# Design review: a nanobody against a Mycobacteriales antitoxin

The target is the antitoxin Xre/MbcA/ParS-like toxin-binding domain-containing protein from Mycobacteriales.

Target sequence, possibly one domain of the protein: MRDKGGRVAADDPLSAHRMKLLGEAFTQTQLAKLVGVSPSQTSRWTSGEERPSPSAAPALIDLEHVYARARLVWGSETARIWMESSNAFLAGARPLDVLRTEGPGRVLEALDAEMWGGAA

Starting nanobody (VHH), numbered sequentially rather than by an antibody scheme: DVQLVESGGGLVQAGGSLGLSCAASGTISRNNDRGWYRQAPGKQREMVATSMVTGNLLYADSAKGRFTISRDNAKNTVYLQMNSLKPEDTAVYYCNYLEFISRGDFRDYWGQGTQVTVSS

Structure prediction before any mutation:
């Protein structure tokens, strides 16, 4: 119903799985802040009691995508710290801040630079 | 064929400083992250600091402001300067190189560890 005429699905059937994976590295309060919702909402997503709204689902999906990709190479602690740290590819911005304001594209490019060591 | 040799560990009084170094012998590409991890008795190994091939530096919260990681690519070496040491910094410190060989091909190397003991 909420996606009438839209191309974005209102329903994310994997949201509880994404919360479990992200919970390796982030608290419920941190996730709520990153996605722009309340901690009670992220708790209900984790339990499966509720799924993210259409406005919140893309942020959760993007966050999990970047984190999961970082986890291919690094442990959960290193992945989180990379996402929270000033990054030269991003002109000194933190990947988490860029993800929130610009979406995942530039963050994934920064991550690819790390994984290929800046090699052409 | 790559061997990592840590040095610089030892006993130091609280508030003191130690410099750790780790040299890689053998042939390793320049495309590598270098880092320091530590493990105290009864605890899981944790990341302390990582020097990424891109030039980005990561620090665990426990190390930030007190420890400085650096690298010397010509000598295939990574350093950890530890200042303002506390008894809770007591652990075996391991160096780690993560070598990026090609897309999807990564190699993980670990040293044997060096003991750091901080007395009160």
């Amino acid at each position: 119903m909420r996606d009438k005429g839209g191309r974005v699905a209102a329903d994310d059937p994997l949201s509880a799985h994404r919360m479990k994976l992200l919970g390796e590295a982030f608290t419920q309060t941190q996730l709520a802040k990153l996605v722009g919702v309340s901690p009670s909402q992220t708790s209900r997503w984790t339990s499966g009691e509720e799924r993210p709204s259409p406005s919140a689902a893309p942020a959760l999906i993007d966050l999990e995508h970047v984190y999961a990709r970082a986890r291919l190479v690094w442990g959960s602690e290193t992945a989180r710290i990379w996402m929270e740290s000033s990054n030269a590819f991003l002109a000194g911005a933190r990947p988490l801040d860029v993800l929130r304001t610009e979406g995942p594209g530039r963050v994934l490019e920064a991550l690819d630079a790390e994984m290929w060591g800046g090699a052409a | 064929d790559v061997q990592l040799v840590e040095s610089g560990g030892g006993l130091v009084q609280a508030g003191g400083s130690l410099g750790l170094s780790c040299a890689a012998s053998g042939t390793i590409s320049r495309n590598n992250d270098r880092g320091w991890y530590r493990q105290a008795p009864g605890k899981q190994r944790e990341m302390v600091a990582t020097s990424m091939v891109t030039g980005n530096l990561l620090y665990a919260d426990s190390a930030k402001g007190r420890f400085t990681i650096s690298r010397d690519n010509a000598k295939n070496t990574v350093y950890l300067q530890m200042n303002s040491l506390k008894p809770e910094d007591t652990a075996v410190y391991y160096c780690n190189y993560l070598e990026f060989i090609s897309r999807g091909d990564f190699r993980d190397y670990w040293g044997q560890g060096t003991q750091v003991t901080v007395s009160s």

Every structure and every change in binding described here is computed, not measured.

## Round 1: N56L

Where N56L is made, the binder's predicted affinity drops steeply. In the starting design, Asn56 of the binder's CDR2 rests against target Asn87 and hydrogen-bonds to target Glu114 and the Ala88 backbone. Leucine is similar in size, but its side chain can form neither bond, which probably explains why the variant has no reliable bound arrangement. The starting design remains the running best.

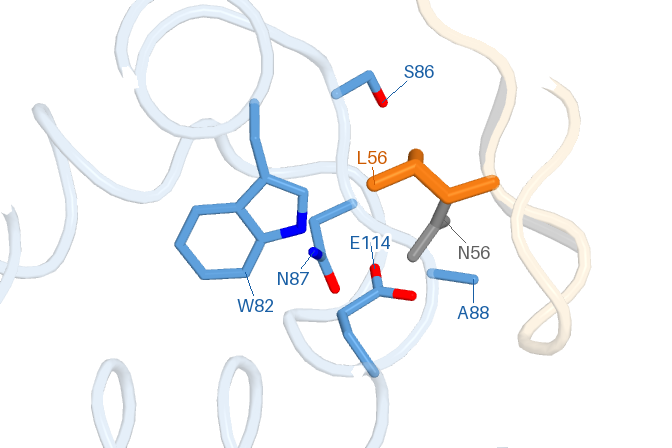
N56L laid onto the earlier design's pose, with the old side chain in gray, the new one in orange, and target Trp82, Ser86, Asn87, Ala88 and Glu114 in blue. The close-ups each come from a single predicted structure, whose polar contacts are dashed; the text follows the consensus of the predictions, so the two can differ.

## Round 2: T54Y

Predicted binding with T54Y worsens sharply. Binder Thr54, also in CDR2, sits against target Glu114 and hydrogen-bonds to it. With tyrosine, the binder cannot be placed with confidence. Tyrosine keeps a hydroxyl, but at the end of a bulky ring that likely overshoots the glutamate. The mutation is dropped.

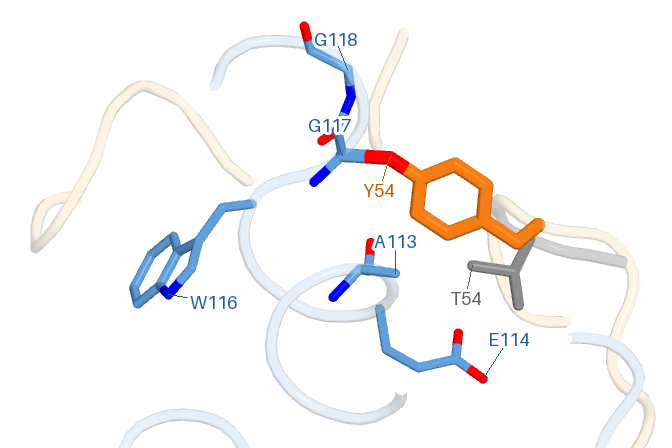
T54Y with target Ala113, Glu114, Trp116, Gly117 and Gly118.

## Round 3: L58A

For L58A, the model expects binding to fall a long way. Leu58 in the binder's CDR2 lies against Ile81 and Trp82, a hydrophobic patch on a target helix. Alanine is presumably too short to cover that patch, and no convincing complex emerges. Leucine stays.

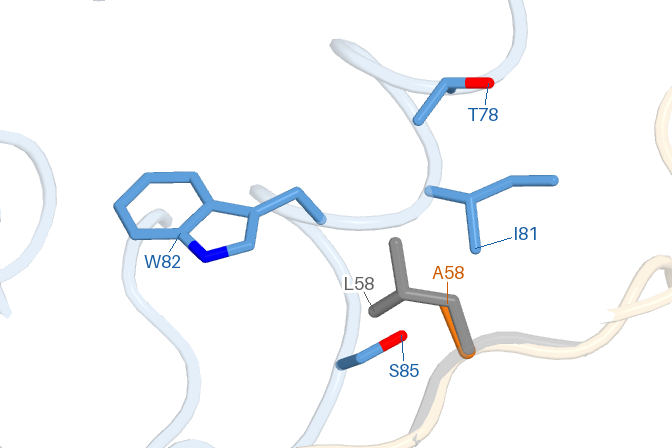
L58A laid onto the earlier pose, with target Thr78, Ile81, Trp82 and Ser85.

## Round 4: R103G

The model says R103G weakens the interface with the target. Arg103 in the binder's CDR3 leans on target Trp116, although it also brings its positive charge close to target Arg69. Glycine makes no lasting contact, and binder Leu98 comes away from target Val73. Lost packing or a looser loop may outweigh the relief from repulsion. The running best is unchanged.

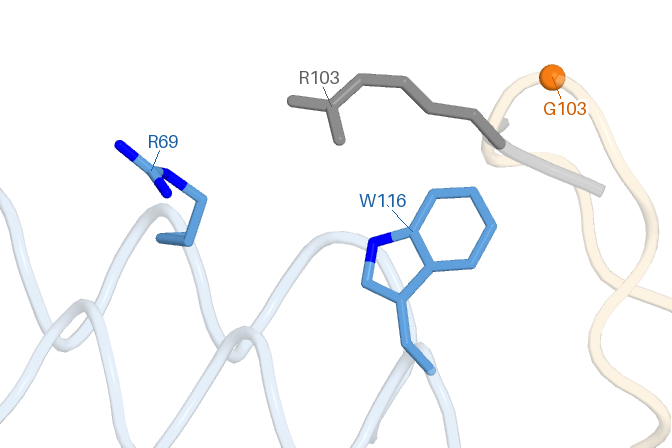
R103G with target Arg69 and Trp116.

## Round 5: F106L

For F106L, the predicted call is worse. Phe106 in the binder's CDR3 contacts target Val73, and so does the leucine, but binder Leu98 loses its own contact with that valine. The larger, flatter ring may support this hydrophobic cluster better, and it is retained.

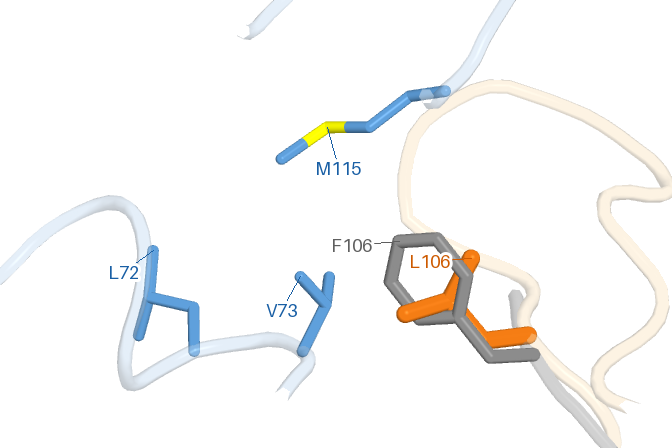
F106L with target Leu72, Val73 and Met115.

## Round 6: D33N

With D33N in place, the binder's predicted affinity climbs. Asp33 in the binder's CDR1 hydrogen-bonds to target Trp74, whereas asparagine only grazes it. Binder Phe100 gains contact with target Gly117, while both it and binder Leu98 leave target Val73.

These contacts do not explain the gain. One possibility is that a neutral amide is easier to bury than a carboxylate, particularly at a site that includes the acidic target Glu114. D33N becomes the running best.

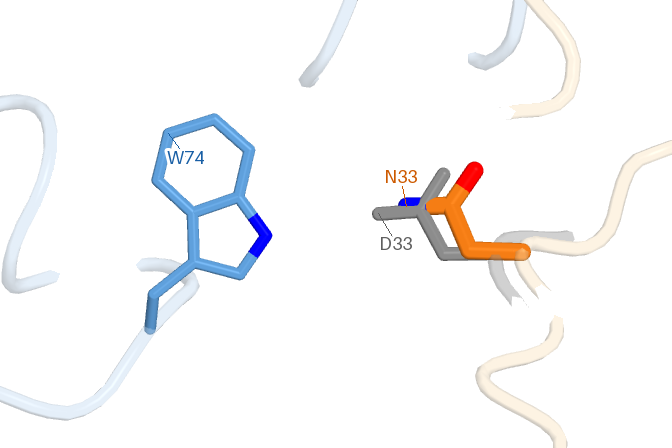
D33N with target Trp74.

## Round 7: R103N

Modelled binding with R103N holds about level. Asparagine gives up the binder arginine's contact with target Trp116, along with its unfavorable approach to target Arg69. Elsewhere, binder Thr54 meets target Ala113 and binder Phe100 regains target Val73, while binder Val53 and Phe100 leave target Gly117.

Since glycine also loses the tryptophan contact, its penalty may owe more to loop flexibility, though the two mutations are tested on different backgrounds. R103N is not carried forward.

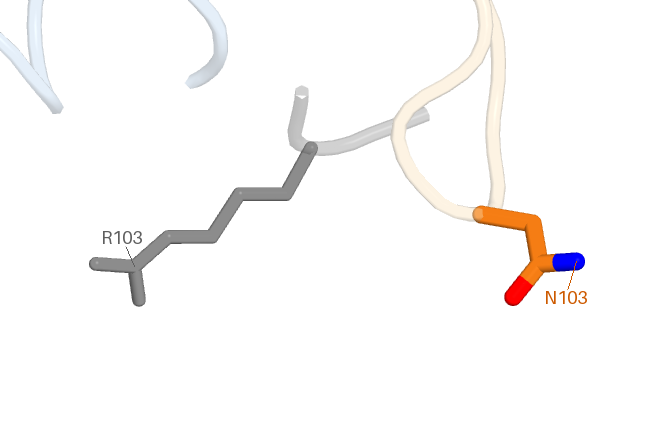
R103N with the old binder laid onto the new pose and no target residue near enough to draw.

## Round 8: S102L

For S102L, the model expects binding to stay much the same. Ser102 in the binder's CDR3 has no consistent partner, and leucine only brushes target Trp116. Binder Thr54 picks up target Ala113 as binder Phe100 loses target Gly117. The added hydrophobic surface seems to find little to bury against, and the running best stands.

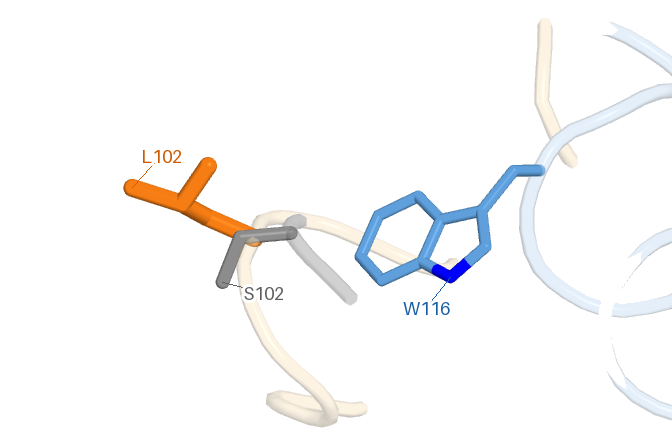
S102L with target Trp116.

## Round 9: M52G

According to the model, M52G weakens the interface. Met52 in the binder's CDR2 lies against both Trp74 and Glu114 of the target, and glycine keeps only a trace of the latter contact. Binder Thr54 also loses its packing against that glutamate. A new contact between binder Met47 and target Thr78 apparently cannot make up for the missing side chain, so methionine stays.

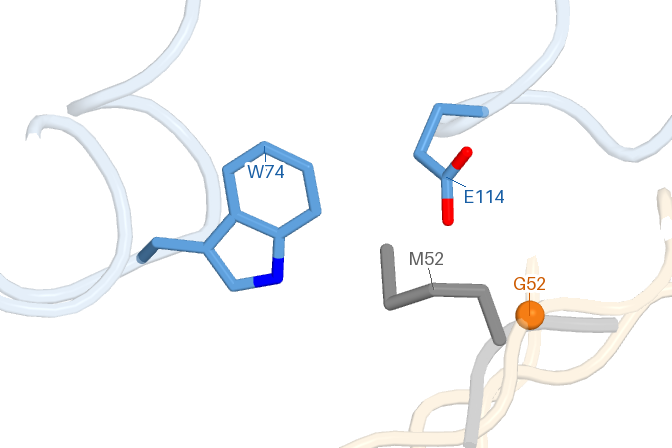
M52G with target Trp74 and Glu114.

## Round 10: G104M

For G104M, the computed call is no real difference. Gly104 in the binder's CDR3 skims target Met115, and methionine instead skims target Leu72. Again binder Thr54 gains target Ala113 and binder Phe100 loses target Gly117. Trading one marginal contact for another suggests a position on the rim of the interface. The mutation is not kept.

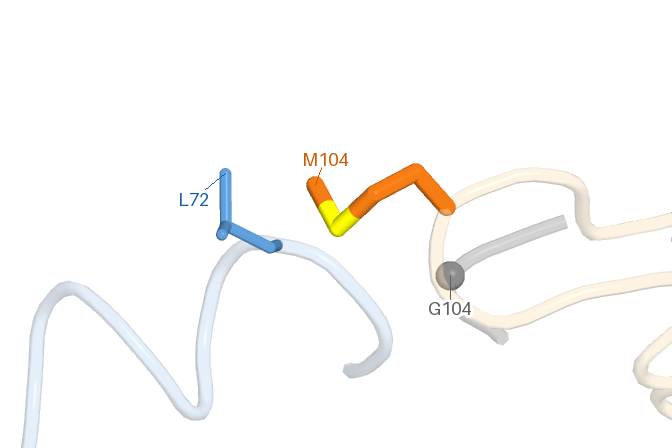
G104M with target Leu72.

## Round 11: N56T

Where N56T is made, predicted affinity falls sharply. Threonine preserves the hydrogen bond to target Glu114, but loses the bond to the target's Ala88 backbone and the contact with its Asn87. Binder Phe100 also leaves target Gly117.

Taken with N56L, this suggests that neither similar size nor polarity is enough. Asparagine appears to have the reach and bonding geometry to link the target's loop to its helical Glu114, and it stays.

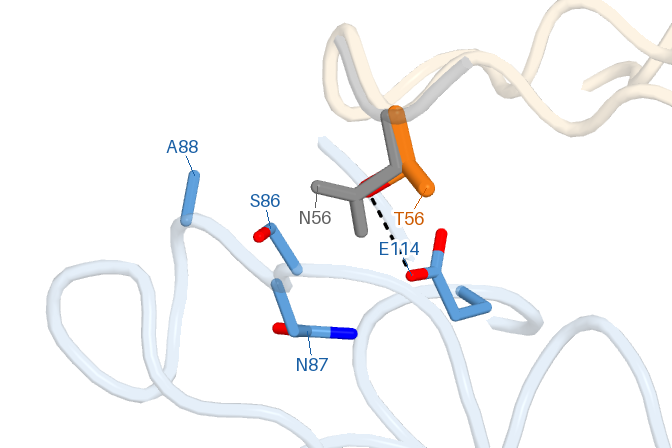
N56T with target Ser86, Asn87, Ala88 and Glu114.

## Round 12: F100Y

Predicted binding with F100Y improves. In the running best, Phe100 of the binder's CDR3 lies against target Glu114, Met115 and Gly117. Tyrosine keeps the methionine contact and adds a hydrogen bond to target Trp74. In the binder's framework, Tyr37 gains a hydrogen bond to target Thr78 and Met47 settles against target Glu77, while binder Leu98 returns to target Val73.

The hydroxyl plausibly gives the tryptophan's ring NH a partner without sacrificing aromatic packing, and the other gains suggest a better-seated binder. The running best is now D33N+F100Y.

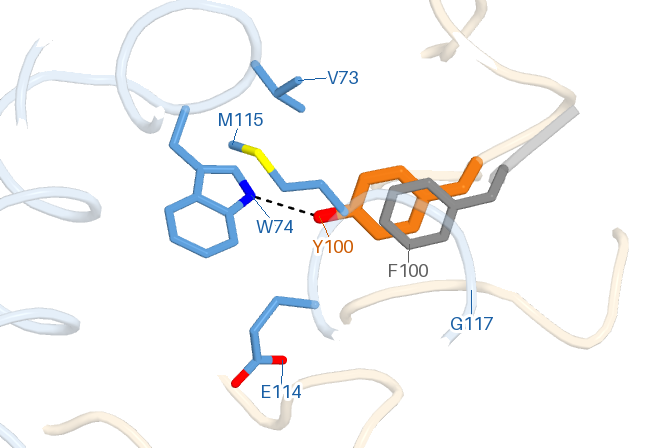
F100Y with target Val73, Trp74, Glu114, Met115 and Gly117.

## Round 13: S102G

For S102G, the model expects binding to hold. Binder Ser102 now has a glancing contact with target Trp116. Glycine has none, and binder Arg103 also comes off that tryptophan. As with R103N, this contact appears dispensable. With no clear gain, serine is retained.

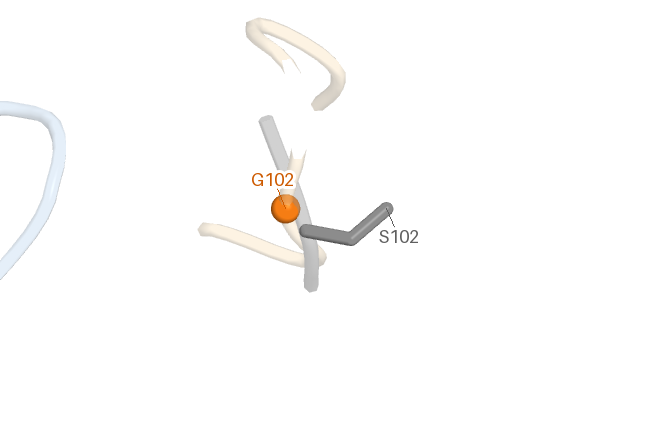
S102G, with no target residue near enough to draw.

## Round 14: Y100R

The model says Y100R weakens the interface. Arginine lies along target Met115 and Trp116 and hydrogen-bonds to their backbone, but the tyrosine's bond to target Trp74 disappears. So do the bond from binder Tyr37 to target Thr78 and the contact of binder Leu98 with target Val73. The new bonds seem a poor exchange for that network, and tyrosine stays.

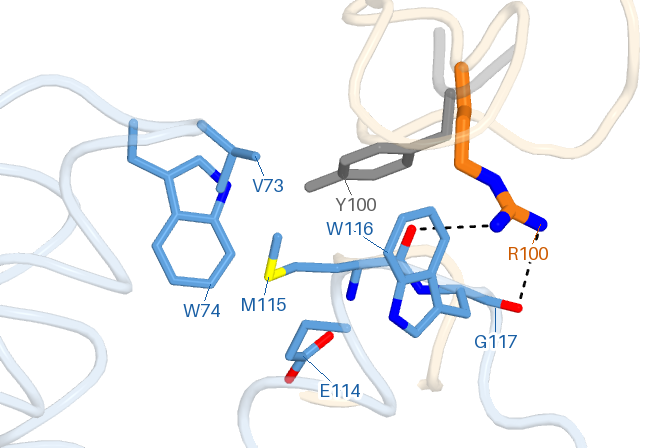
Y100R with target Val73, Trp74 and Glu114 through Gly117.

## Round 15: L58V

For L58V, the predicted call is far worse. Binder Leu58 rests on target Trp82 in the running best, whereas the valine variant finds no dependable placement. Valine is hydrophobic, but it is shorter and branches closer to the backbone, so like alanine it may fail to reach the helix surface. The mutation is discarded.

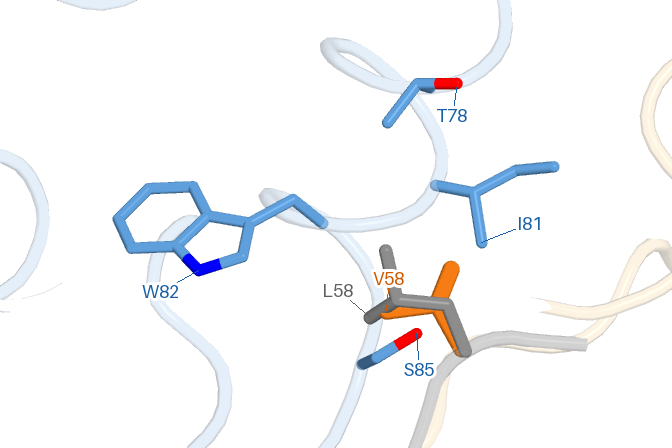
L58V laid onto the earlier pose, with target Thr78, Ile81, Trp82 and Ser85.

## Round 16: S102R

Where S102R is made, the binder's predicted affinity is essentially preserved. Arginine, like serine, only just reaches target Trp116. Leucine, glycine and arginine all leave the prediction about level, which suggests that binder position 102 contributes little through its side chain. The running best remains D33N+F100Y.

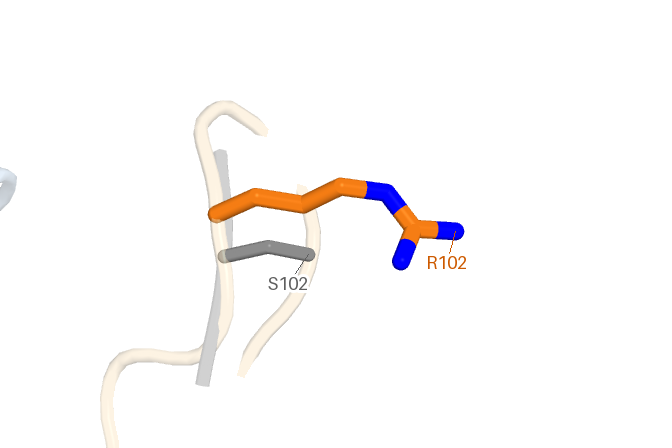
S102R, with no target residue within drawing range.

## Round 17: N31R

Computed binding with N31R improves. Asn31 in the binder's CDR1 makes only faint contact with target Gly117. Arginine hydrogen-bonds to the backbone of target Ala113, Glu114 and Met115 and lies against target Trp116. Binder Leu58 also regains target Ile81, while binder Leu98 loses target Val73.

The arginine's partners form the end of a helix, where backbone carbonyls are typically left free. A long, positively charged hydrogen-bond donor suits such a site, and capping it is a likely source of the gain. N31R joins the running best.

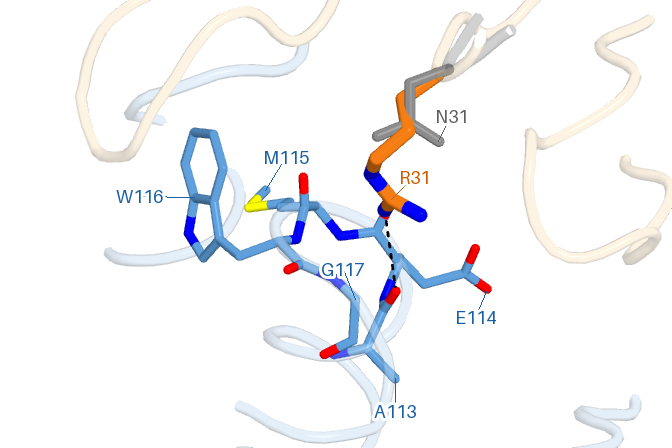
N31R with target Ala113 through Gly117.

## Round 18: L58F

For L58F, the model expects binding to fall heavily. Binder Leu58 fits against target Ile81 and Trp82, and with phenylalanine no trustworthy complex is found. A larger side chain thus fares badly, as the smaller ones do, which points to a need for leucine's particular shape. Leucine is kept.

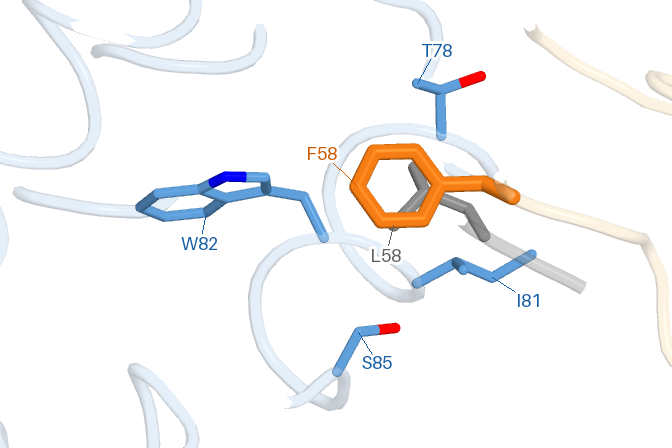
L58F with target Thr78, Ile81, Trp82 and Ser85.

## Round 19: Y100N

In the model, Y100N weakens the interface with the target. Binder Tyr100 hydrogen-bonds to target Trp74 and rests against target Met115 and Trp116, whereas asparagine merely skirts target Met115, Trp116 and Gly117. Binder Arg31 loses its bonds to the backbone of target Glu114 and Met115, and binder Tyr37 loses its bond to target Thr78.

New contacts from binder Thr54 to target Ala113 and from binder Phe106 to target Met115 do not appear to compensate. The tyrosine probably helps hold other contacts in register, and it stays.

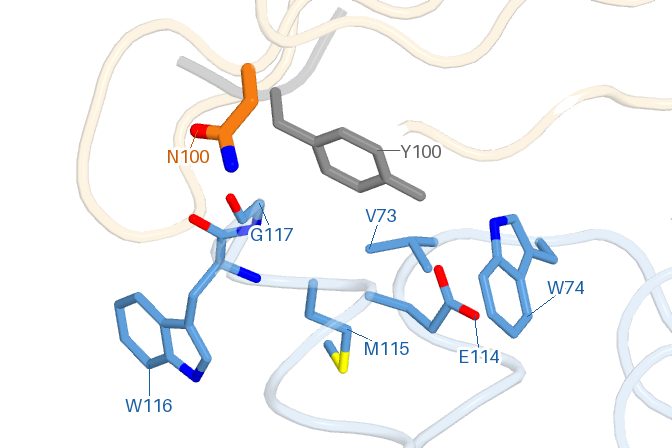
Y100N with target Val73, Trp74 and Glu114 through Gly117.

## Final design: N31R+D33N+F100Y

The best design overall is N31R+D33N+F100Y. It is predicted to bind far better than the starting nanobody, and its interface is modelled with confidence.

Final sequence: DVQLVESGGGLVQAGGSLGLSCAASGTISRRNNRGWYRQAPGKQREMVATSMVTGNLLYADSAKGRFTISRDNAKNTVYLQMNSLKPEDTAVYYCNYLEYISRGDFRDYWGQGTQVTVSS

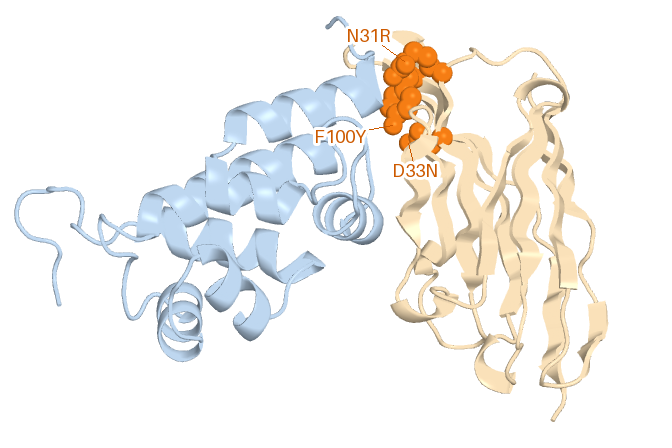
The whole final complex, with the target in pale blue, the binder in pale orange, and the side chains of N31R+D33N+F100Y as orange spheres.

## What this target wants from a binder

The predictions favor keeping the binder's CDR2 contacts as they are. Asn56 bridges the target's Asn87–Ala88 loop and Glu114, compact Thr54 bonds to the same glutamate, and Leu58 fits target Ile81 and Trp82. Every replacement tried at these positions carries a large predicted penalty, even when it is chemically conservative. Binder Met52 supplies useful bulk against target Trp74 and Glu114.

In the binder's CDR1 and CDR3, the predictions favor arginine at 31 to cap the target helix, neutral asparagine over aspartate at 33, and tyrosine at 100 to combine ring packing with a hydrogen bond to target Trp74. Phenylalanine is preferred to leucine at binder position 106, beside target Leu72 and Val73.

The binder's framework also takes part, with Tyr37 bonding to target Thr78 and Met47 engaging target Glu77 and Ile81. Binder Glu46 remains close to the like-charged target Glu77. None of these framework positions is mutated here, so their preferences are unknown.

The changes tried at binder positions 102 to 104 bring no clear predicted gain. The predictions argue against glycine at binder positions 52 and 103, a bulky ring at 54, giving up the amide at 56, resizing Leu58, and removing the aromatic rings at 100 and 106.